# Side-chain changes in a nanobody against a bacterial polymer-forming cytoskeletal protein

Target, a bacterial polymer-forming cytoskeletal protein: MPKKTVVGEFEGNKFVLENTWLSGAKLFHGGELVASNSEQFALDKNKAIMSAKVMIGEVERLVEVFAYAIFTVKLQIRIDGKKIAGDKL

Starting nanobody, numbered sequentially along the chain: QVQLVESGGGLVQAGGSLRLSCAASGSIDIIIFMGWYRQAPGKQRELVATINYKGETEYADSVKGRFTISRDNAKNTVYLQMNSLKPEDTAVYYCRHLILVRGRPDVYWGQGTQVTVSS

Predicted starting complex, target first:
Amino acid sequence: MPKKTVVGEFEGNKFVLENTWLSGAKLFHGGELVASNSEQFALDKNKAIMSAKVMIGEVERLVEVFAYAIFTVKLQIRIDGKKIAGDKL
Amino acid sequence: QVQLVESGGGLVQAGGSLRLSCAASGSIDIIIFMGWYRQAPGKQRELVATINYKGETEYADSVKGRFTISRDNAKNTVYLQMNSLKPEDTAVYYCRHLILVRGRPDVYWGQGTQVTVSS
């Protein structure tokens, strides 16, 4: 079963988003798991499926993951509301 | 209105077999994703087997080689053939489908059917 991976960087910080149909989505910051969601479907592309507050430098940032997963899995990482990586939803 | 109705659960001895059915009724455009889930007492509900609209299947590692998901599109019915049953397969089994109705996708659940595997 293929794992879908989205990799993003923001101000030198690496984010990895991994998704499988069986286990759902997991978001890593610098290799550390900071959020997860085990749901198979995402029907509202305007609602984050996960979020975490992380320190990037000396600034606390909101990291959010958006998804639209019906026929295929589309995933997007946003920091403070701006897309940094992933699919166009 | 779309309804999912499971059947085929029951009590069976270890090593035995059961076949579960999930019949979908109502006005349905397409069933995009068909899944069997199970929940054992004190455990979280887990995805067991899936088949999508293209016929592609996936199985949890714990049931690979023993369980087979299939569908009959003419009857809007999905089956779970469960062979070589073990006591750890004891759970309430649910079907959960992603269904397109009048162009709108939504998630539907069945009521659940109990499977009990005795040693």
């Amino acid at each position: 079963m293929p794992k879908k991976t989205v990799v993003g960087e923001f101000e030198g910080n690496k984010f990895v988003l991994e998704n499988t149909w069986l286990s759902g989505a997991k978001l890593f910051h610098g290799g550390e798991l900071v959020a997860s969601n085990s749901e198979q479907f995402a029907l509202d592309k305007n609602k984050a499926i996960m979020s975490a507050k992380v320190m990037i430098g000396e600034v606390e940032r909101l990291v959010e993951v958006f998804a639209y997963a019906i026929f295929t899995v589309k995933l997007q990482i946003r920091i403070d509301g701006k897309k940094i990586a992933g699919d166009k939803l | 209105q779309v309804q999912l109705v499971e059947s085929g659960g029951g009590l069976v001895q270890a090593g035995g077999s059961l076949r579960l059915s999930c019949a979908a009724s109502g006005s349905i455009d397409i069933i995009i994703f068909m899944g069997w889930y199970r929940q054992a007492p004190g455990k979280q509900r887990e995805l067991v087997a899936t088949i999508n609209y293209k016929g592609e299947t996936e199985y949890a590692d714990s049931v690979k080689g023993r369980f087979t998901i299939s569908r009959d599109n003419a009857k809007n019915t999905v089956y779970l053939q469960m062979n070589s049953l073990k006591p750890e397969d004891t759970a309430v089994y649910y079907c959960r489908h992603l269904i397109l109705v009048r162009g709108r996708p939504d998630v539907y659940w069945g009521q659940g059917t109990q499977v009990t595997v005795s040693s």

The structures and binding effects described here all come from computation, not from measurement.

## I32R+Y53G+E58K+R96Q

I32R+Y53G+E58K+R96Q likely made the binder much looser than the reference, here the starting design. In that design, Ile32 lay against the target's Ile70 and Phe71, Tyr53 against its Phe71 and Glu58 against its Met1. Arg96 formed a salt bridge with target Glu39 and touched Phe41. The candidate could not be placed reliably. Losing the charge pair and the nonpolar cover over target Phe71 may both have mattered.

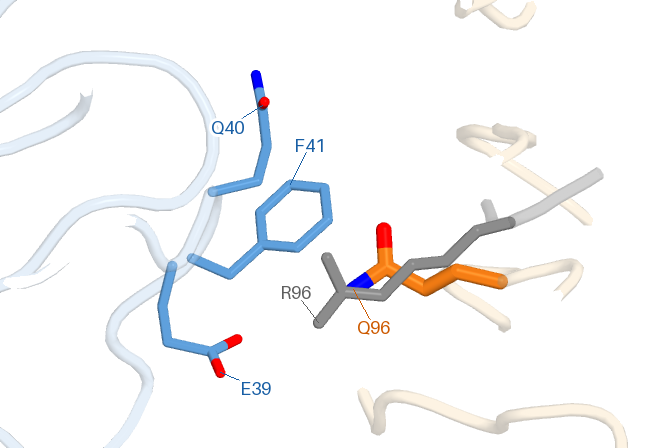
R96Q near target Glu39, Gln40 and Phe41, with the old side chain gray, the new one orange and the target's residues blue. Throughout, dashed lines are the polar contacts of just the one model drawn; some don't hold up in repeat predictions, and the text doesn't count them.

## L98W+V107W

The L98W+V107W changes were predicted to compromise affinity. In the binder's CDR3, Leu98 and Val107 both rested on target Phe41, and Leu98 also reached Ile70. No dependable pose emerged with the tryptophans. A hydrophobic patch does not always welcome larger side chains, and these may have been too bulky.

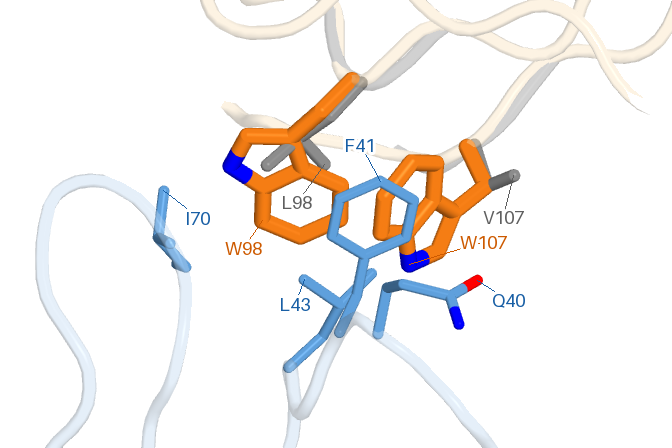
L98W+V107W laid onto the reference pose, near target Phe41, Leu43 and Ile70.

## I32T+E56I

I32T+E56I tightened the binder's modelled hold on the target. In CDR1, Thr32 kept the contact with target Phe71 and hydrogen-bonded to the backbone of Ile70, which isoleucine's side chain cannot do. In CDR2, Glu56 had made no steady contact, whereas Ile56 offered a nonpolar surface to target Trp21. The binder's Glu58 also gained packing against Trp21 and a hydrogen bond to its backbone. Either change could have contributed, and both entered the reference.

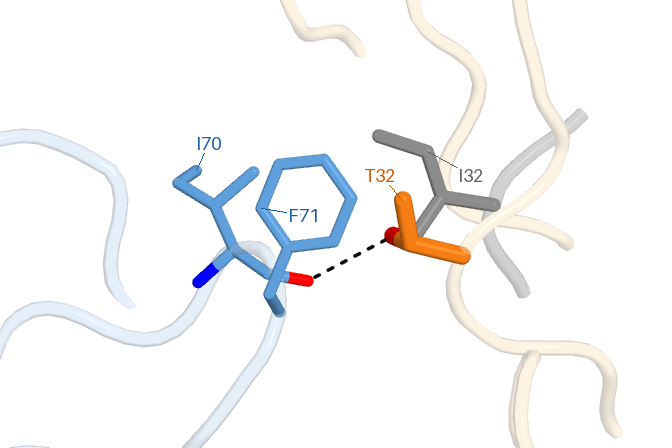
I32T beside target Ile70 and Phe71.

## T32V+T50Q+R96V

Weaker binding was computed for T32V+T50Q+R96V. Valine resembles threonine in shape but lacks the hydroxyl that bonded to the target's Ile70 backbone, and it cannot replace Arg96's charge opposite target Glu39. Binder Thr50 had only grazed target Trp21. The candidate's pose was uncertain, so the lost polar pairings are only a plausible cause.

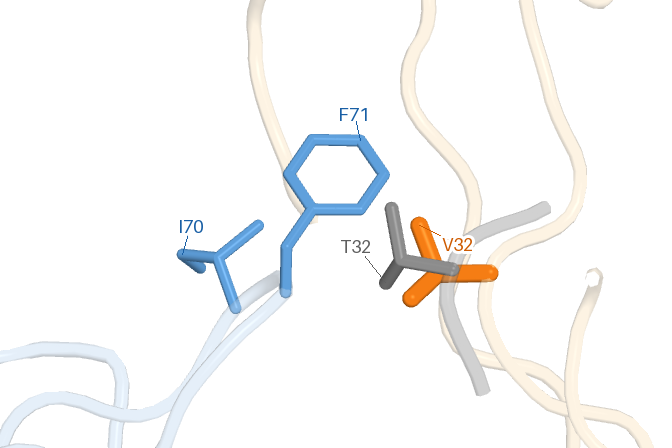
T32V beside target Ile70 and Phe71.

## E58V+Y59Q

In predicted binding, E58V+Y59Q was neither a gain nor a loss, and the reference stood. Binder Val58 still lay against target Trp21 and Leu22, but lacked glutamate's contact with Pro2 and its hydrogen bond to the Trp21 backbone. That bond therefore seemed dispensable, perhaps offset by valine's nonpolar fit. Binder position 59 only brushed target Leu22 with either residue.

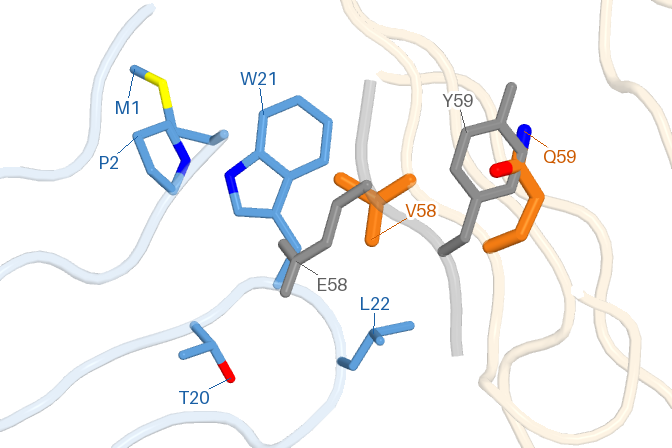
E58V+Y59Q near target Pro2, Trp21 and Leu22.

## T32I+Y53S+Y59L

T32I+Y53S+Y59L likely made the binder looser than the reference. Ile32 gave up the hydroxyl that met the target's Ile70 backbone, and Ser53 lacked the ring that had leaned on target Phe71. Binder Tyr59 had been marginal to the interface. No trustworthy pose was found, possibly because the grip on this target loop was weakened from both CDR1 and CDR2.

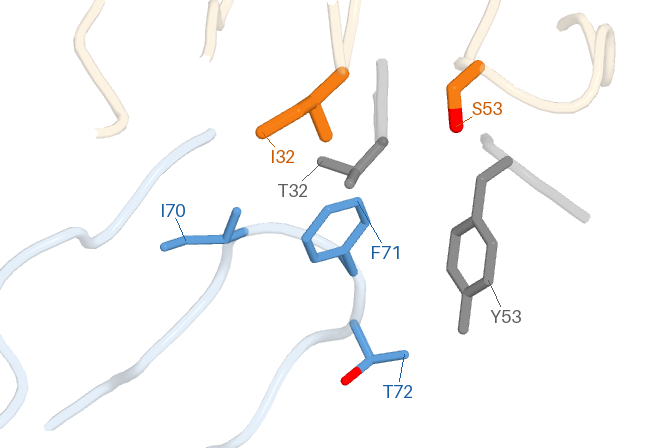
T32I+Y53S near target Ile70, Phe71 and Thr72.

## N52D+Y59I+R96L+L98F

The N52D+Y59I+R96L+L98F changes severely compromised predicted affinity. Binder Asn52 had touched target Trp21, Tyr59 had skimmed Leu22, and Leu98 had nestled among Phe41, Leu43 and Ile70. The new arrangement was unresolved. Leu96 could not pair with target Glu39, while charge at binder position 52 and a rigid ring at 98 may have added to the cost.

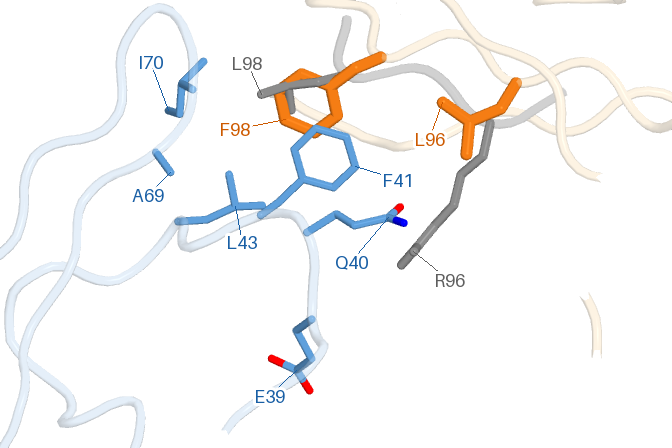
R96L+L98F near target Glu39, Phe41, Leu43 and Ile70.

## Y53F+P105D+D106Y

With Y53F+P105D+D106Y, the modelled hold was far looser. Phe53 retained the ring that had met target Phe71, and binder Asp106 had hardly reached target Leu43. Binder Pro105, however, had rested on target Ile70. Aspartate there would bring charge to a nonpolar contact and remove proline's restraint on CDR3, although no reliable pose was available to support this reading.

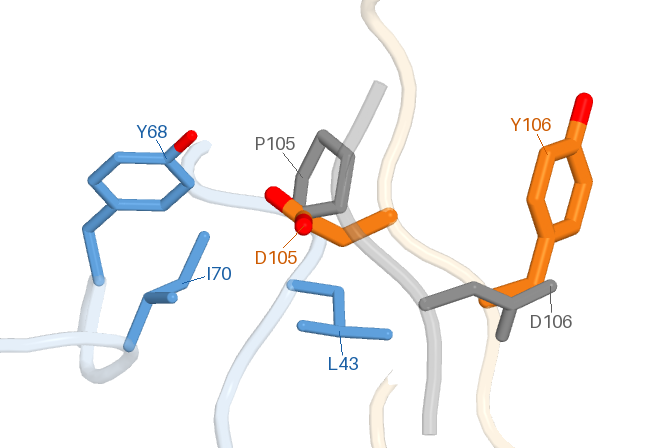
P105D+D106Y near target Leu43, Tyr68 and Ile70.

## N52A+Y53H+T57N

Binding was computed to weaken with N52A+Y53H+T57N. All lay in the binder's CDR2, where Asn52 had touched target Trp21, Tyr53 had touched Phe71, and Thr57 had no lasting contact. The candidate's placement was doubtful. Shorter alanine and smaller, more polar histidine may have covered the target's rings less well.

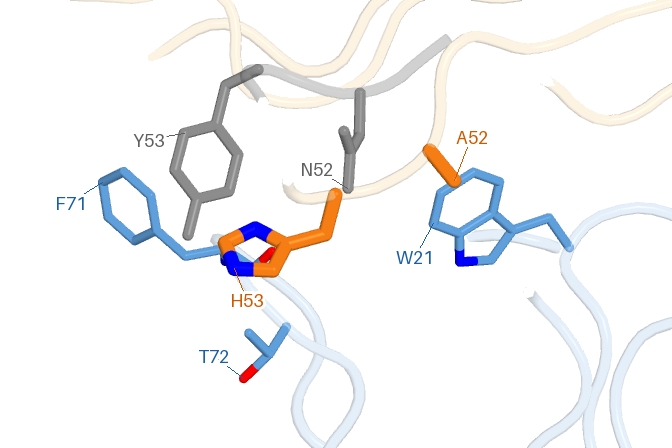
N52A+Y53H laid onto the reference pose, near target Trp21, Phe71 and Thr72.

## F33M+P105D

F33M+P105D was a large step backward in predicted binding. Binder Phe33 had spanned target Trp21 and Phe41, and flexible methionine might have fitted them differently, but no credible pose emerged. This candidate shared P105D with an earlier large loss, which cast suspicion on aspartate beside target Ile70 without isolating it.

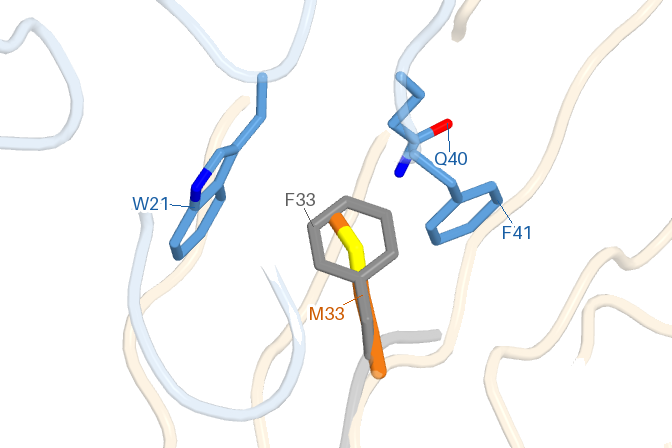
F33M laid onto the reference pose, near target Trp21, Gln40 and Phe41.

## F33D+T57F+V107M

F33D+T57F+V107M likely made the binder far looser than the reference. Binder Thr57 had lacked a steady partner, while Val107 had sat against target Phe41. The candidate could not be positioned with confidence. Short, negatively charged Asp33 was probably a poor match for the target's Trp21 and Phe41 rings, though the other changes may have shared the blame.

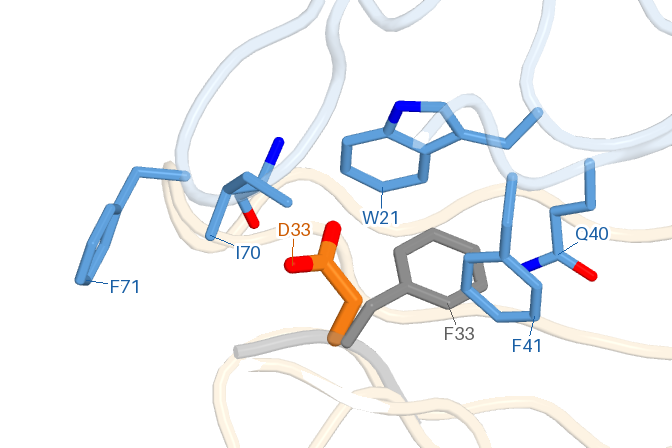
F33D laid onto the reference pose, near target Trp21, Gln40 and Phe41.

## F33R+E58V+Y59Q+D106N

The F33R+E58V+Y59Q+D106N changes greatly boosted predicted affinity, and all were carried forward. Binder Arg33 kept phenylalanine's contacts with target Trp21 and Phe41. Val58 lay against target Pro2, Trp21 and Leu22, while Gln59 and Asn106 stayed at the fringe.

Since E58V+Y59Q alone had been neutral, the gain apparently required F33R, D106N or both. Arginine's long chain and flat, positive tip can suit aromatic rings, and the set also removed negative charge from a binder facing target Glu39. Both are inferences, as the contacts themselves changed little.

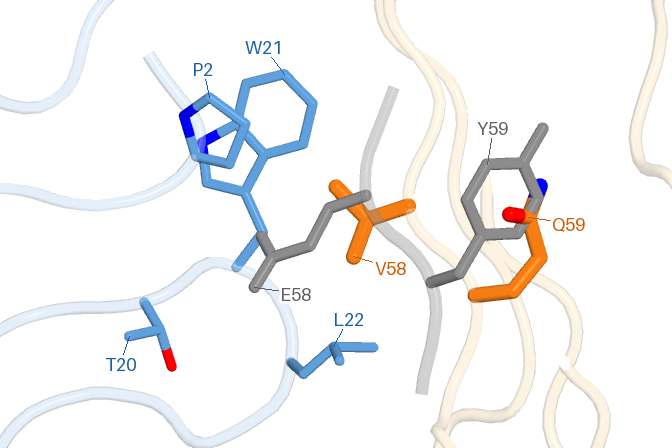
E58V+Y59Q near target Pro2, Thr20, Trp21 and Leu22.

## V58H+L98M+L100V+N106D

V58H+L98M+L100V+N106D loosened the modelled hold sharply. Binder Val58 had met target Pro2, Trp21 and Leu22, Leu98 had met Phe41, Leu43 and Ile70, and Leu100 had met Phe71. The candidate had no convincing pose. Reshaping these nonpolar contacts may have spoiled the fit, and the restored charge at binder position 106 may also have counted.

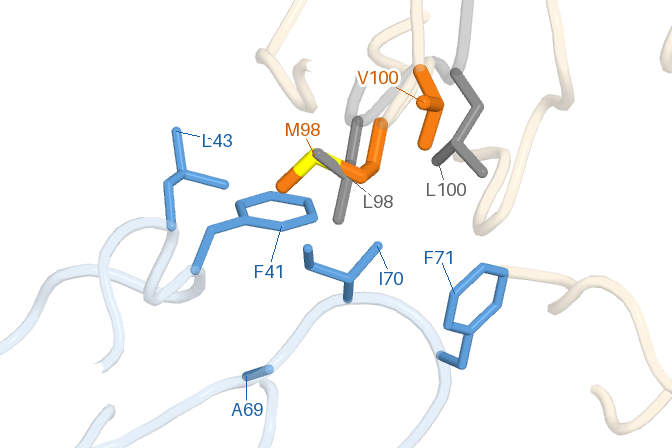
L98M+L100V near target Phe41, Leu43, Ile70 and Phe71.

## T50E+V58Y+Q59E+R96T

Much weaker binding was computed for T50E+V58Y+Q59E+R96T. Binder Glu50 added a hydrogen bond to target Trp21, Tyr58 traded target Pro2 for Met1, and Glu59 remained peripheral. Thr96 lost the salt bridge to target Glu39 and scarcely reached Phe41.

Elsewhere, binder Arg33 left target Phe41 and bonded to the backbones of Gln40 and Ala69. Framework Tyr37 gained contact with target Phe41 but lost its hydrogen bond to Gln40, and binder Ile56 came off target Trp21. The new bonds evidently did not make up for what was lost.

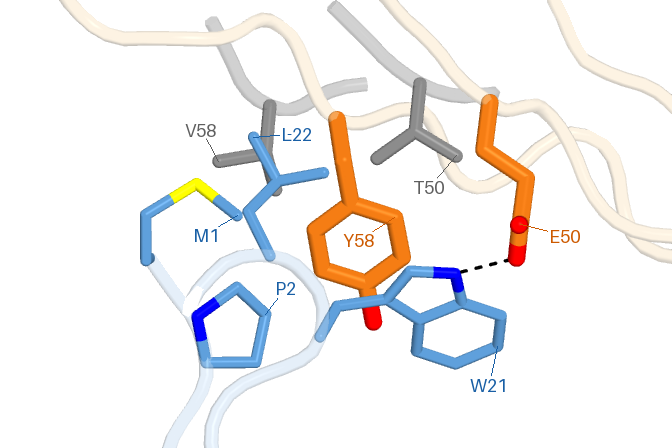
T50E+V58Y near target Met1, Pro2, Trp21 and Leu22.

## T32Y+N52S+I56Q+R96H

In predicted binding, T32Y+N52S+I56Q+R96H fell far behind the reference and gave no reliable pose. Tyr32 was probably too long to reproduce threonine's bond to the target's Ile70 backbone. Ser52 and Gln56 altered side chains that had lain against target Trp21. His96, shorter than arginine and mostly uncharged, was unlikely to preserve the salt bridge with target Glu39.

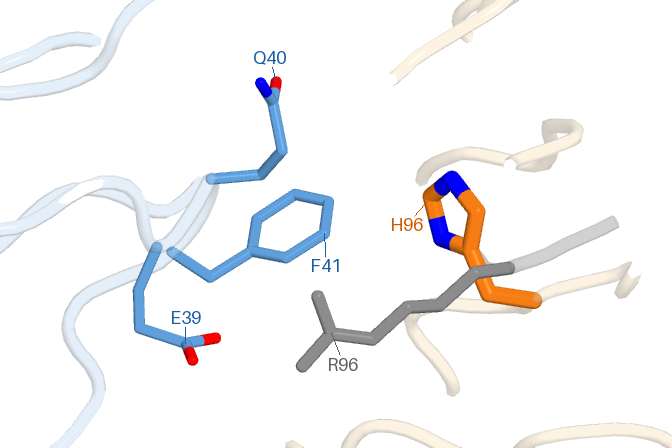
R96H near target Glu39, Gln40 and Phe41.

## T32I+R33F+V58E+N106D

T32I+R33F+V58E+N106D, which restored starting residues, likely made the binder much looser. Binder Ile32 touched target Ile70 and Phe71 without the backbone hydrogen bond. Phe33 kept the same aromatic partners as arginine, and Asp106 stayed marginal. Glu58 reached only target Met1, and binder Thr50, Asn52 and Ile56 all lost target Trp21. This suggested that CDR2's seating on that ring depended on residues around it.

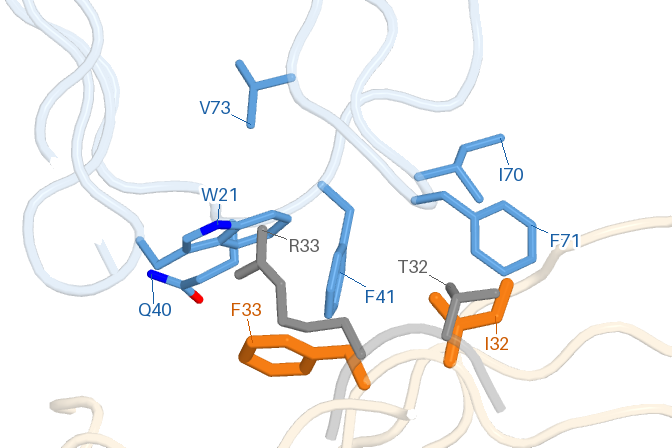
T32I+R33F near target Trp21, Phe41, Ile70 and Phe71.

## I30F+N52I

The I30F+N52I changes were predicted to cut affinity heavily. Binder Phe30 still touched target Phe71, and Ile52 still touched Trp21. However, Thr32 lost its bond to the target's Ile70 backbone, and Thr50 and Ile56 parted from target Trp21. Binder Arg33 gained bonds to the backbones of target Gln40 and Ala69, and Val58 reached Met1. The larger side chains may have kept their own partners while displacing their neighbors.

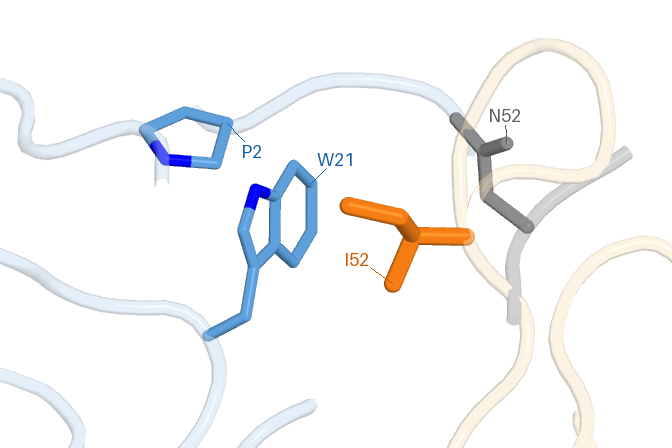
N52I near target Pro2 and Trp21.

## M34Q+G103S+R104K

M34Q+G103S+R104K tightened the modelled hold and became the reference. Neither binder position 34 in CDR1 nor positions 103 and 104 in CDR3 touched the target steadily, before or after. The contacts do not explain the gain, though an indirect effect on loop shape is possible.

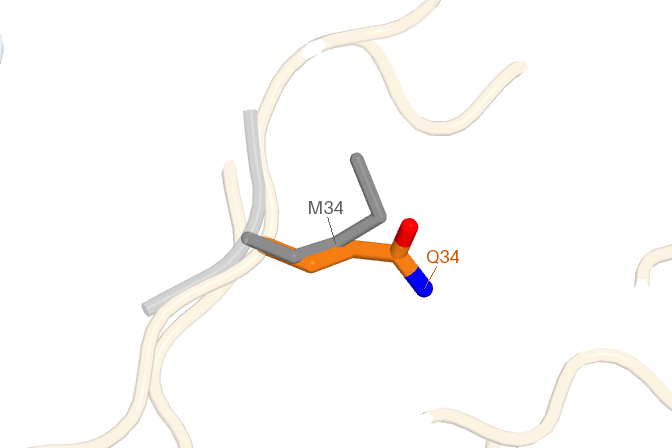
M34Q, with no target residue close enough to be drawn.

## The resulting design and what the target favors

The best design overall carried I32T+F33R+M34Q+E56I+E58V+Y59Q+G103S+R104K+D106N. It was predicted to bind far more tightly than the starting nanobody, and its interface was modelled with confidence.

Its sequence was: QVQLVESGGGLVQAGGSLRLSCAASGSIDIITRQGWYRQAPGKQRELVATINYKGITVQADSVKGRFTISRDNAKNTVYLQMNSLKPEDTAVYYCRHLILVRSKPNVYWGQGTQVTVSS

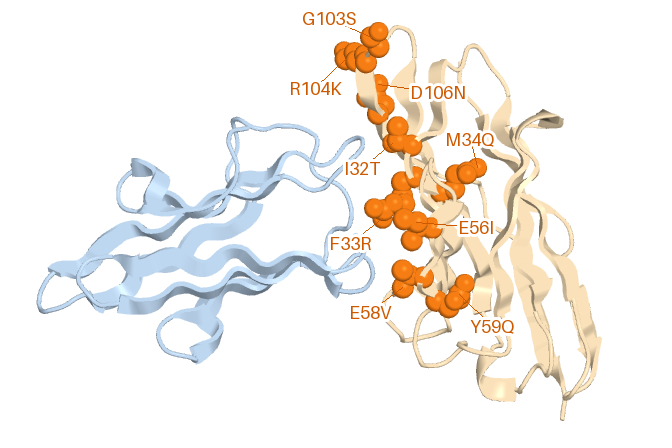
The whole final complex, with the target pale blue, the binder pale orange and side chains that differ from the start as orange spheres.

The predictions favored close cover of the target's loop aromatics, Trp21, Phe41 and Phe71. Binder Thr50, Asn52, Ile56 and Val58 gathered around Trp21, with compact nonpolar side chains suiting 56 and 58, and Arg33 spanned Trp21 and Phe41. Aliphatic Leu98, Pro105 and Val107 covered the target's Phe41, Leu43 and Ile70 patch. Binder Ile30, Leu100 and aromatic Tyr53 met target Phe71, while framework Leu47 lay against target Leu22 and Gln40.

The favored polar anchors were a small hydroxyl side chain at binder position 32 for the target's Ile70 backbone, and a long positive one at 96 for target Glu39. Every candidate that replaced Thr32 or Arg96 was predicted to bind more weakly. Binder Tyr37 also hydrogen-bonded to target Gln40, but was never varied.

The predictions argued against extra bulk at binder positions 30, 52, 98 and 107, aspartate at 33 or 105, and giving up Tyr53. They also disfavored gaining hydrogen bonds at the expense of the packing around target Trp21. Because every candidate combined changes, these preferences are firmer as a pattern than for any single residue.